Mutations at the interface of an antibody Fv with Campylobacter TonB

The Fv covers exposed strands, an adjoining helix and nearby loops on the energy transducer TonB from Campylobacter. This surface mixes hydrophobic side chains with acidic and basic ones.

Target: MTKSSSENSSLKSGENSSNIVYLKSNDELFIKIKNEIIKNVIYPKVAKRLGYQGVVKVEFILDKNGLKSYGLKSESSFNSLNEAAIQALKKASSNFPNVDKEYQISLDIAFKIK

Starting design: VH: EVQLQQSGPELVKPGASVKMSCKASGYTFKLYLMHWVKQKPGQGLEWIGYIIAYDDEAKYNEKFKGKATLTSDKSSSTAYMELSSLTSEDSAVYYCARGILMRYWGQGTLVTVSA VL: DIVMTQSPATLSVTPGDRVSLSCRASQSEGINPHWYRQKSHESPRLLIKYVSTRVSGIPSRFSGSGSGSDFTLSINSVEPEDVGVYYCQNQRAYKITFGSGTKLEIK

Here is the predicted structure of the unmutated complex.
């Protein structure tokens, strides 16, 4: 029996090393979720002006009833980036694709300036 | 370094309430999920629930609804659990644990309910 | 309600033995258990996540396997420091269920 796509994947949103198990049958689903999160990322103005950069890793559970559990898995050195990542996840969750299985997802959100 | 420091042991009477704490340090408290877990003496682990301090969302094991209340204080980076209407069945060690996969654990709080 | 049943309840071994700890779920769909070890007077420690993925810092003698409703934690060559109680744990939606536990002790 194929397990639901509860495993993590990364490197699409982050450049610092993070080992994520890919779910081959769900590559399209992961991309849709990742893209929804990324388009809701708002680089904090002060952080961008001061040159703050970093990678924030988020973790969450998505099932047929939407976003269930969430939080950071690891944080960057800058609190404003850390909070921006969670805000992006929460905002994106209202537009996640409907799913019929449970997914436990971890992904990197990179804040980079050019 | 991530640390979860739990409050000290409690000796309480049946029917009372107790509120214990889990003080977080070494990370941004409000951005991480916190679980609570019960372990009766010599017995296994039982999940109570979790709280996400970012939006104060708590979810409970149905068995503990009405028994446990999870709250947090972002300004002190502290998660709380209150147990009400205590009986001898509530005598246990109670743990807090951070993250969906419970990567980091507190040292536990012993609650002893005795007449 | 998923019940996670572990066997044996207690396993007495000699250092160097290869051991297998069983975890059986009451259903077979959506089960990807994690494994924890709790040493005496300590908090649990995560060893294996998602059936078979060893957590960083966990010795290679630990491995996990299984599918459906039957899962195994293997210790290739038991060391004295491996004494403790091992729990499998399933997470489904936001609900968490721990297994009954297997106590590993040295003869």
């Amino acid at each position: 029996m194929t397990k639901s796509s509860s495993e993590n994947s990364s490197l699409k949103s982050g450049e610092n090393s993070s080992n994520i198990v890919y779910l081959k049958s769900n590559d399209e689903l992961f991309i849709k979720i990742k893209n929804e999160i990324i388009k809701n990322v708002i680089y904090p103005k002060v952080a961008k002006r001061l040159g703050y950069q970093g990678v924030v890793k988020v973790e969450f559970i998505l099932d047929k009833n939407g976003l269930k559990s969430y939080g950071l898995k690891s944080e960057s050195s800058f609190n404003s980036l850390n909070e921006a990542a969670i805000q992006a996840l929460k905002k994106a969750s209202s537009n996640f694709p409907n799913v019929d299985k449970e997914y436990q997802i971890s992904l990197d959100i990179a804040f980079k300036i050019k | 370094e991530v640390q979860l420091q739990q409050s000290g042991p409690e000796l309480v009477k049946p029917g009372a309430s107790v509120k214990m704490s889990c003080k977080a340090s070494g990370y941004t408290f409000k951005l991480y999920l916190m679980h609570w877990v019960k372990q009766k003496p010599g017995q296994g682990l039982e999940w109570i629930g979790y709280i996400i301090a970012y939006d104060d969302e708590a979810k409970y094991n149905e068995k503990f609804k009405g028994k446990a209340t999870l709250t947090s204080d972002k300004s002190s980076s502290t998660a709380y659990m209150e147990l009400s209407s205590l009986t001898s069945e509530d005598s246990a060690v109670y743990y807090c644990a951070r993250g969906i996969l419970m990567r980091y654990w507190g040292q536990g709080t012993l609650v002893t309910v005795s007449a | 309600d998923i019940v996670m049943t572990q066997s044996p309840a207690t396993l007495s071994v000699t250092p160097g033995d290869r051991v297998s700890l069983s975890c059986r779920a009451s259903q077979s769909e959506g089960i990807n258990p994690h494994w924890y070890r709790q040493k005496s007077h300590e908090s649990p420690r995560l060893l294996i996540k998602y059936v078979s993925t060893r957590v960083s810092g966990i010795p290679s003698r630990f491995s996990g396997s299984g599918s459906g409703s039957d899962f195994t934690l293997s210790i290739n060559s038991v060391e004295p420091e491996d004494v403790g109680v091992y729990y499998c744990q399933n997470q489904r939606a936001y609900k968490i269920t721990f297994g009954s536990g297997t106590k590993l002790e040295i003869k």

Numbering is sequential along each chain. Binder residues are labelled VH or VL, and unlabelled residues belong to TonB. All structures and binding effects come from computation rather than measurement.

Initially, VH loops contact the strand residues around I61 and L72 and the helix around I86, while VL reaches E102 and Q104. Each step mutates the working design, the best so far, and is compared with it.

Step 1. VH I100->N with VL S28->K makes predicted binding much weaker. VH I100, in CDR-H3, lies against E59, F60, I61 and S69, whereas VL S28 has no consistent contact. The variant cannot be placed reliably, plausibly because asparagine is too polar for the isoleucine's site. The starting design stays.

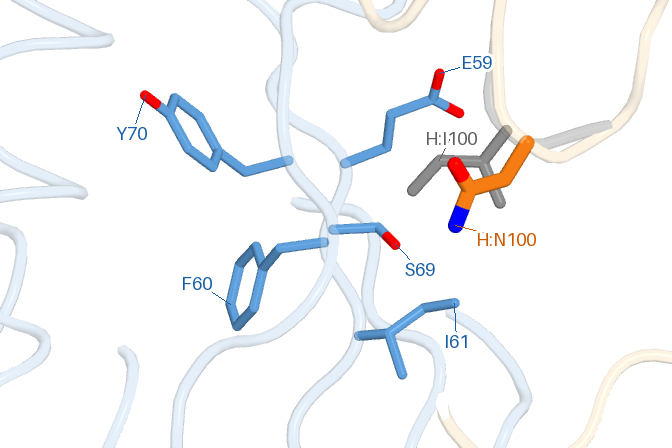
VH I100->N overlaid on the earlier pose near E59, F60, I61 and S69, with the old side chain gray, the new one orange and target residues blue. Throughout, dashed lines are the polar contacts of just the one model drawn; the description keeps to bonds found in a majority of the models.

Step 2. With VL E29->I, G30->N and V51->A, the modelled interaction gets stronger. Only VL N30, in CDR-L1, gains contacts, resting against K101 and hydrogen-bonding to the E102 backbone. The pose shifts: VL I31 meets E102 and Q104, VL R92 forms a salt bridge with E102, and VL A93 loses its backbone bond to E102. Fuller coverage of this loop may explain the gain, although no single mutation can be credited. All three enter the working design.

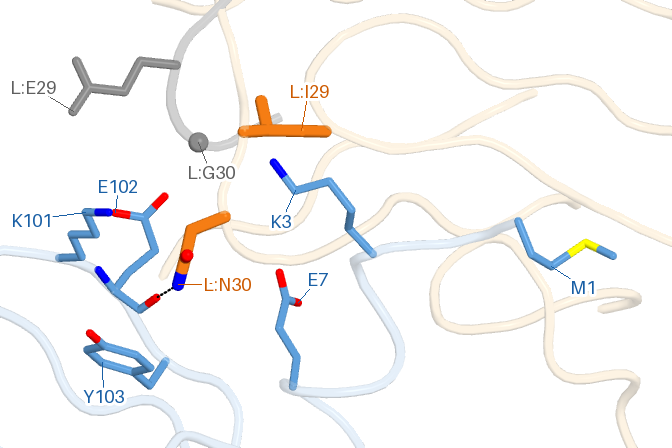
VL G30->N and E29->I near K101, E102 and Y103.

Step 3. VH Y27->T and VL A93->G leave predicted affinity essentially unchanged. VH T27 hydrogen-bonds to N79, where tyrosine only grazed E75. VL G93 trades contacts with I61, K68 and S69 for a backbone bond to E102, and the shifted pose loses the VL R92 salt bridge. Gains and losses appear to cancel, and neither mutation is kept.

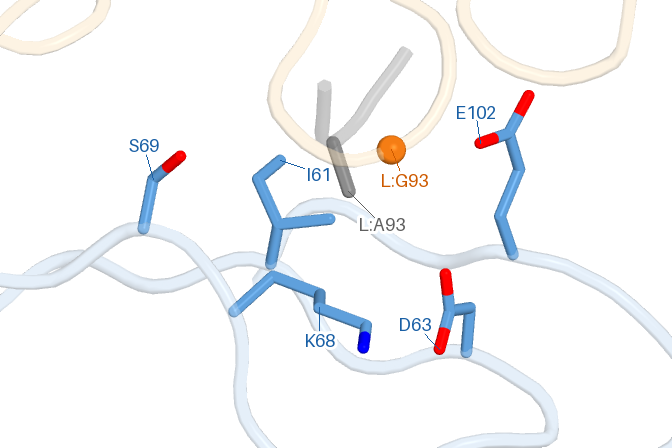
VL A93->G near I61, K68, S69 and E102.

Step 4. Predicted affinity increases with VH L101->D and VL N32->K. The CDR-H3 leucine hardly reached E59 and Q104, whereas aspartate forms a salt bridge with K73, which may outweigh the like charge of nearby E59. VL A93 regains its bond to E102. VL position 32 has no persistent contact in either form, so its share is unclear. Both mutations join the working design.

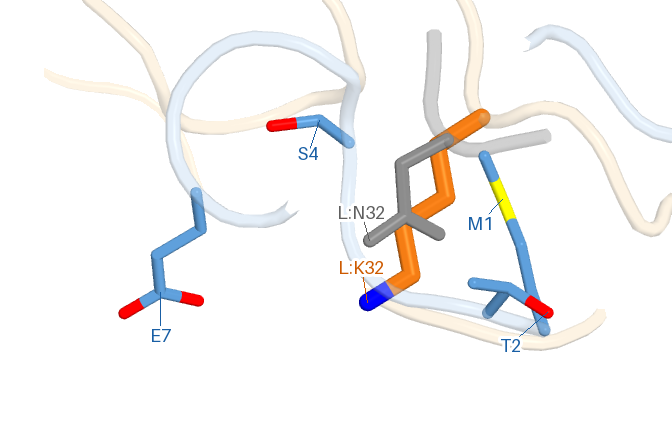
VL N32->K near M1, T2, S4 and E7.

Step 5. VH T28->N together with VH D55->V gives weaker predicted binding. VH N28 keeps the backbone bond to E75 but moves its side-chain bond to N79. In CDR-H2, valine merely rests against K90, giving up the aspartate's salt bridge to that lysine and hydrogen bond to Y70. A new bond from VH Y54 to Q87 apparently does not compensate, and the pair is dropped.

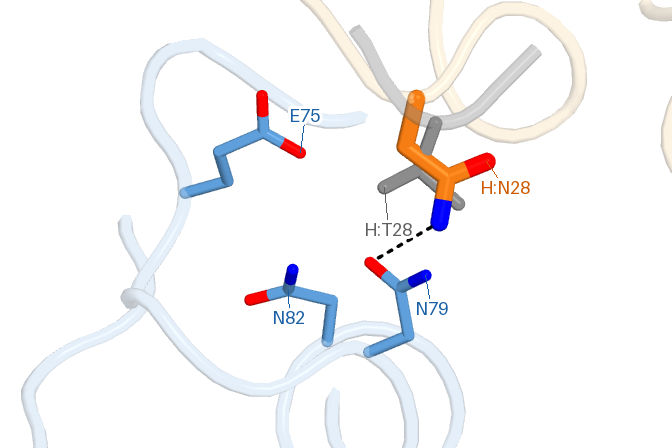
VH T28->N near E75, N79 and N82.

Step 6. After VH Y54->Q and D101->Q, the modelled interaction gets much weaker. No dependable pose emerges. Glutamine lacks both the ring that VH Y54 sets against I86 and the charge that pairs VH D101 with K73. Earlier designs held a pose with leucine at VH 101, which points tentatively to the tyrosine. Both original residues stay.

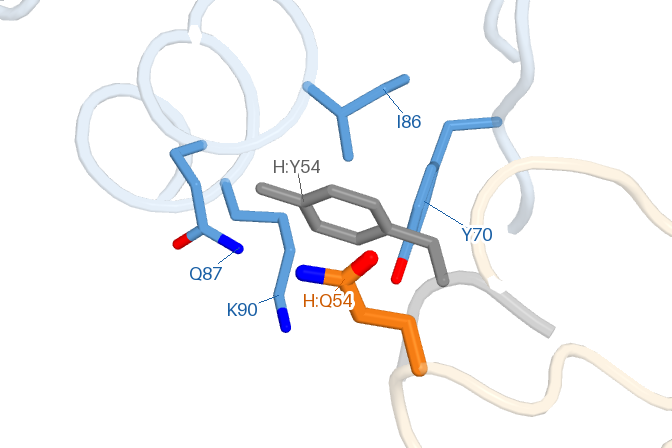
VH Y54->Q near Y70, I86, Q87 and K90.

Step 7. VH G99->M and I100->M sharply decrease predicted affinity. The binding arrangement becomes uncertain. Methionine is hydrophobic but may not reproduce the branched isoleucine's fit against F60 and I61, and a side chain replacing the glycine beside E59 could crowd the loop. Neither is retained.

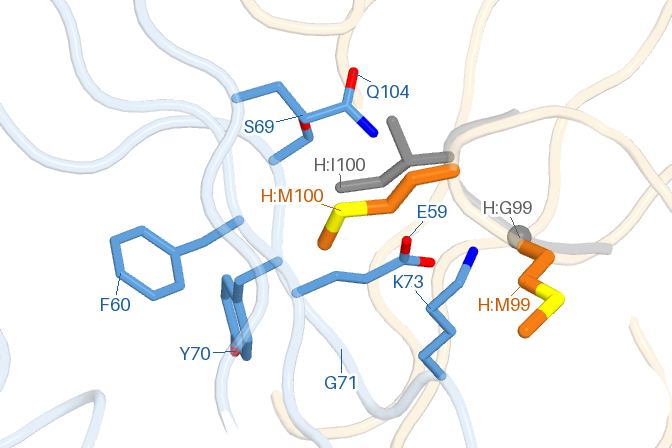
VH I100->M and G99->M overlaid on the earlier pose near E59, F60, S69 and K73.

Step 8. Predicted binding is far weaker with VH Y32->F, L33->V and D55->A. VH F32 still lies against L72, K73 and E75 but, lacking a hydroxyl, loses the hydrogen bonds to E75. VH V33 only brushes S69 and Y70, and VH A55 forfeits the bonds to Y70 and K90. Although VH E57 now pairs with K90, the combined losses probably dominate. The set is discarded.

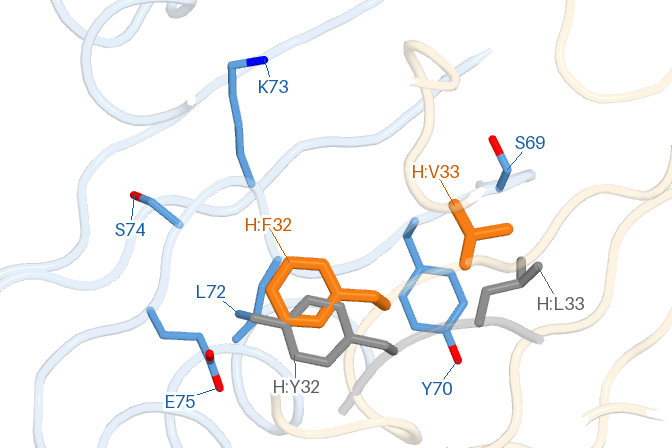
VH Y32->F and L33->V near S69, L72, K73 and E75.

Step 9. Combining VH I100->Y, VL N30->Y and VL A93->P greatly weakens the modelled interaction. The variant has no well-defined pose. Tyrosine may be too bulky for the VH I100 site or for the VL N30 site beside K101. Proline, which has no backbone NH, could disturb the CDR-L3 bond to E102. The working design stands.

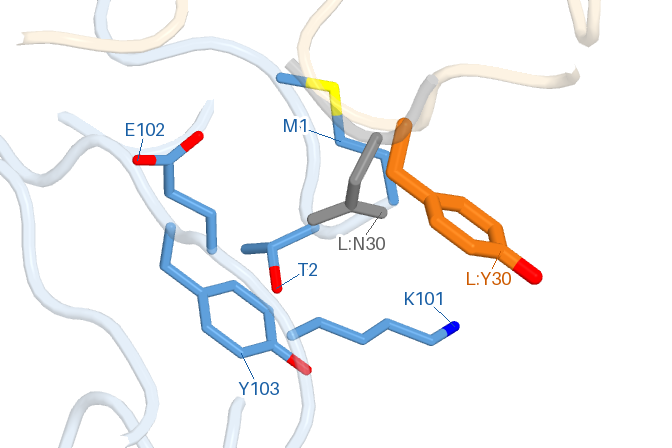
VL N30->Y overlaid on the earlier pose near K101, E102 and Y103.

Step 10. For VL I31->V with VL K32->N, predicted affinity decreases steeply. Isoleucine spans I61, E102, Y103 and Q104, but the shorter valine retains only Q104. VL N32 grazes N19 and Y22, the pose shifts, and VH Y32 loses its bond to the E75 backbone. Reduced packing is a plausible cause, though the reversion at VL 32 may also matter. Neither is adopted.

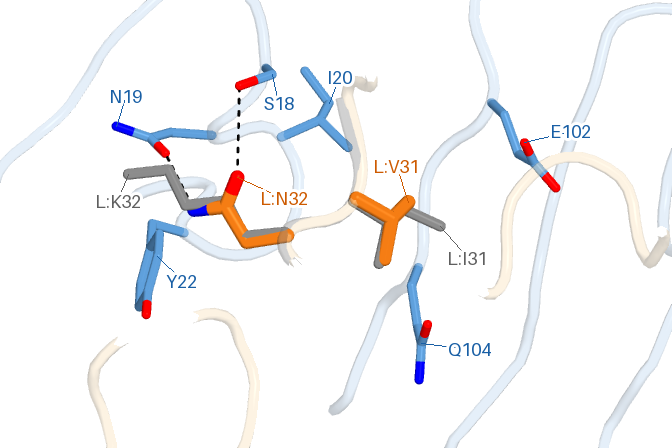
VL I31->V and K32->N, with the old binder overlaid on the new pose, near N19, Y22, E102 and Q104.

Step 11. VL K32->R and T53->Y leave predicted binding about the same. Neither position contacts TonB consistently before or after, and arginine preserves the positive charge, which may explain the tolerance. The working design is unchanged.

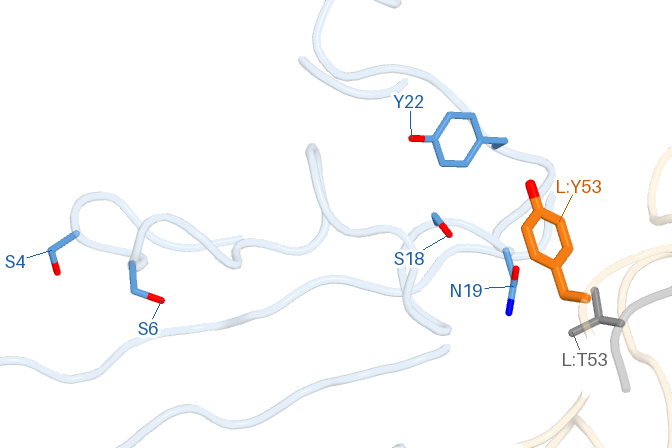
VL T53->Y near S18, N19 and Y22.

Step 12. The modelled interaction gets far weaker with VH Y54->R and VL Y50->M. Placement on TonB is unreliable. Arginine replaces the ring against I86 and could bring positive charge near K90, while methionine cannot reproduce the CDR-L2 tyrosine's hydrogen bond to Q104. Either loss could be responsible, and both tyrosines stay.

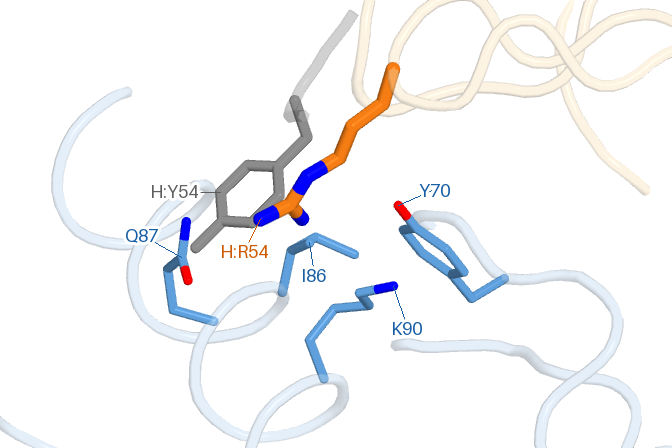
VH Y54->R near Y70, I86, Q87 and K90.

Step 13. VH L31->N and VL R92->F bring a large decrease in predicted affinity. VH L31, in CDR-H1, nestles among L72, N82, E83 and I86 and makes a backbone-to-backbone bond with L72. Asparagine probably suits this partly hydrophobic site poorly, and phenylalanine cannot replace the VL R92 salt bridge to E102. No clear pose results, and the pair is set aside.

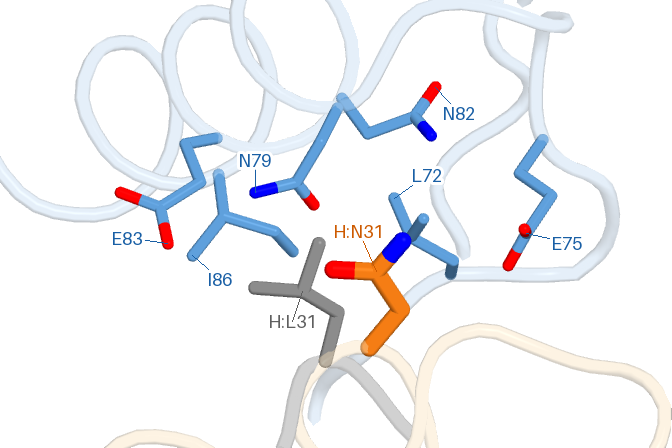
VH L31->N overlaid on the earlier pose near L72, N82, E83 and I86.

Step 14. With VH Y50->S and VL N30->L, predicted binding is weaker. The small serine no longer reaches S69, and VH L33 also loses that contact. Leucine is similar in size to asparagine but cannot hydrogen-bond to the E102 backbone, and only skims the loop. Both sites appear to loosen, and neither mutation is carried forward.

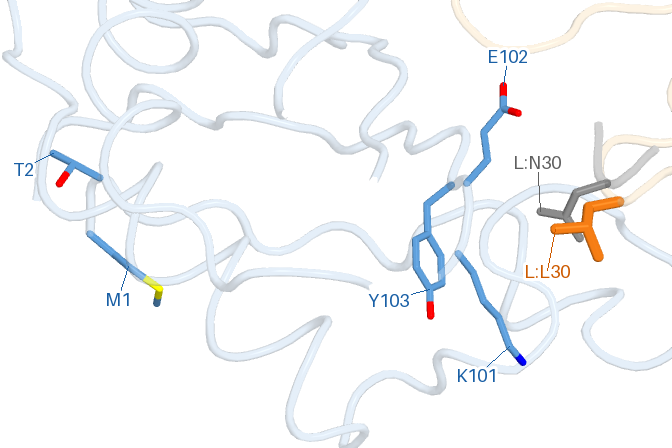
VL N30->L near K101, E102 and Y103.

Step 15. Predicted affinity decreases markedly with VH L31->K, VH Y32->L and VL Y50->F. The complex is not modelled with confidence. Lysine puts a charge into the leucine's site by L72 and I86, and the other mutations remove hydroxyls that bond to E75 and Q104. Their effects cannot be separated, and none is kept.

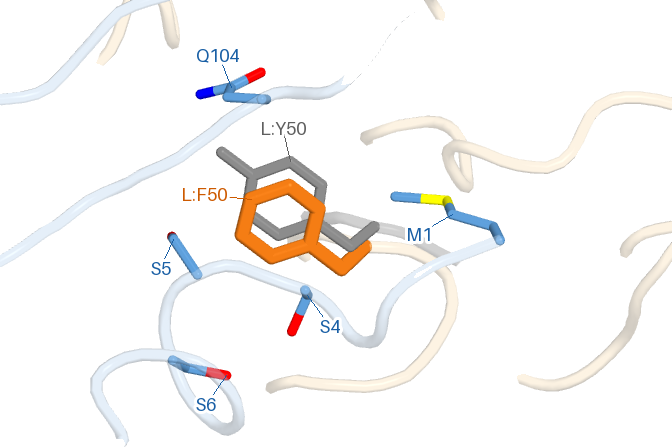
VL Y50->F overlaid on the earlier pose near S4, S5, S6 and Q104.

Step 16. VH L33->F, VL Y50->N and VL R92->Q make the modelled interaction much weaker. The Fv adopts a different pose. VH F33 extends its contact from S69 to Y70 and G71, but VL N50 leaves Q104, and VL Q92 loses the E102 salt bridge and only grazes I20. The wider VH contact seemingly cannot offset the VL losses, and the set is rejected.

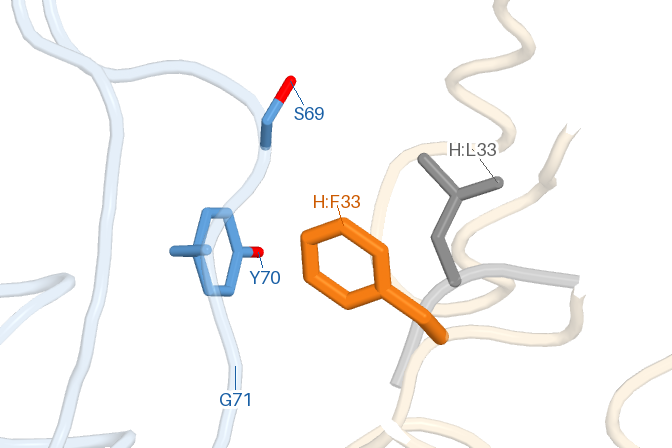
VH L33->F near S69, Y70 and G71.

The best design is that of step 4, carrying VH L101->D and VL E29->I, G30->N, N32->K and V51->A. Its interface is modelled with confidence, and its predicted binding is much stronger than at the start.

Final design: VH: EVQLQQSGPELVKPGASVKMSCKASGYTFKLYLMHWVKQKPGQGLEWIGYIIAYDDEAKYNEKFKGKATLTSDKSSSTAYMELSSLTSEDSAVYYCARGIDMRYWGQGTLVTVSA VL: DIVMTQSPATLSVTPGDRVSLSCRASQSINIKPHWYRQKSHESPRLLIKYASTRVSGIPSRFSGSGSGSDFTLSINSVEPEDVGVYYCQNQRAYKITFGSGTKLEIK

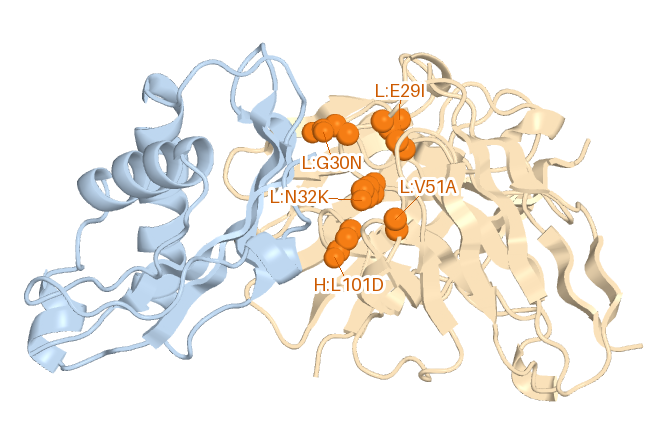
The final complex, with TonB pale blue, the Fv pale orange and side chains that differ from the start as orange spheres.

Because mutations were always combined, preferences at single positions are inferences. The predictions favor well-fitting hydrophobic side chains at the main packing sites: isoleucine at VH 100 against F60 and I61, leucine at VH 31 between L72 and I86, and isoleucine at VL 31 against I61 and Y103. They also favor tyrosine at VH 54 against I86 and at VH 50 against S69.

Around these sites, the favored residues complement TonB's polar groups. Aspartates at VH 55 and VH 101 meet K90 and K73, and arginine at VL 92 meets E102. Tyrosines at VH 32 and VL 50 hydrogen-bond to E75 and Q104, and asparagine at VL 30 to the E102 backbone. The predictions argue against resizing the aliphatic anchors, making them polar, or removing these charges and hydroxyls, while VH 27, VL 53 and VL 93 appear to tolerate some variation.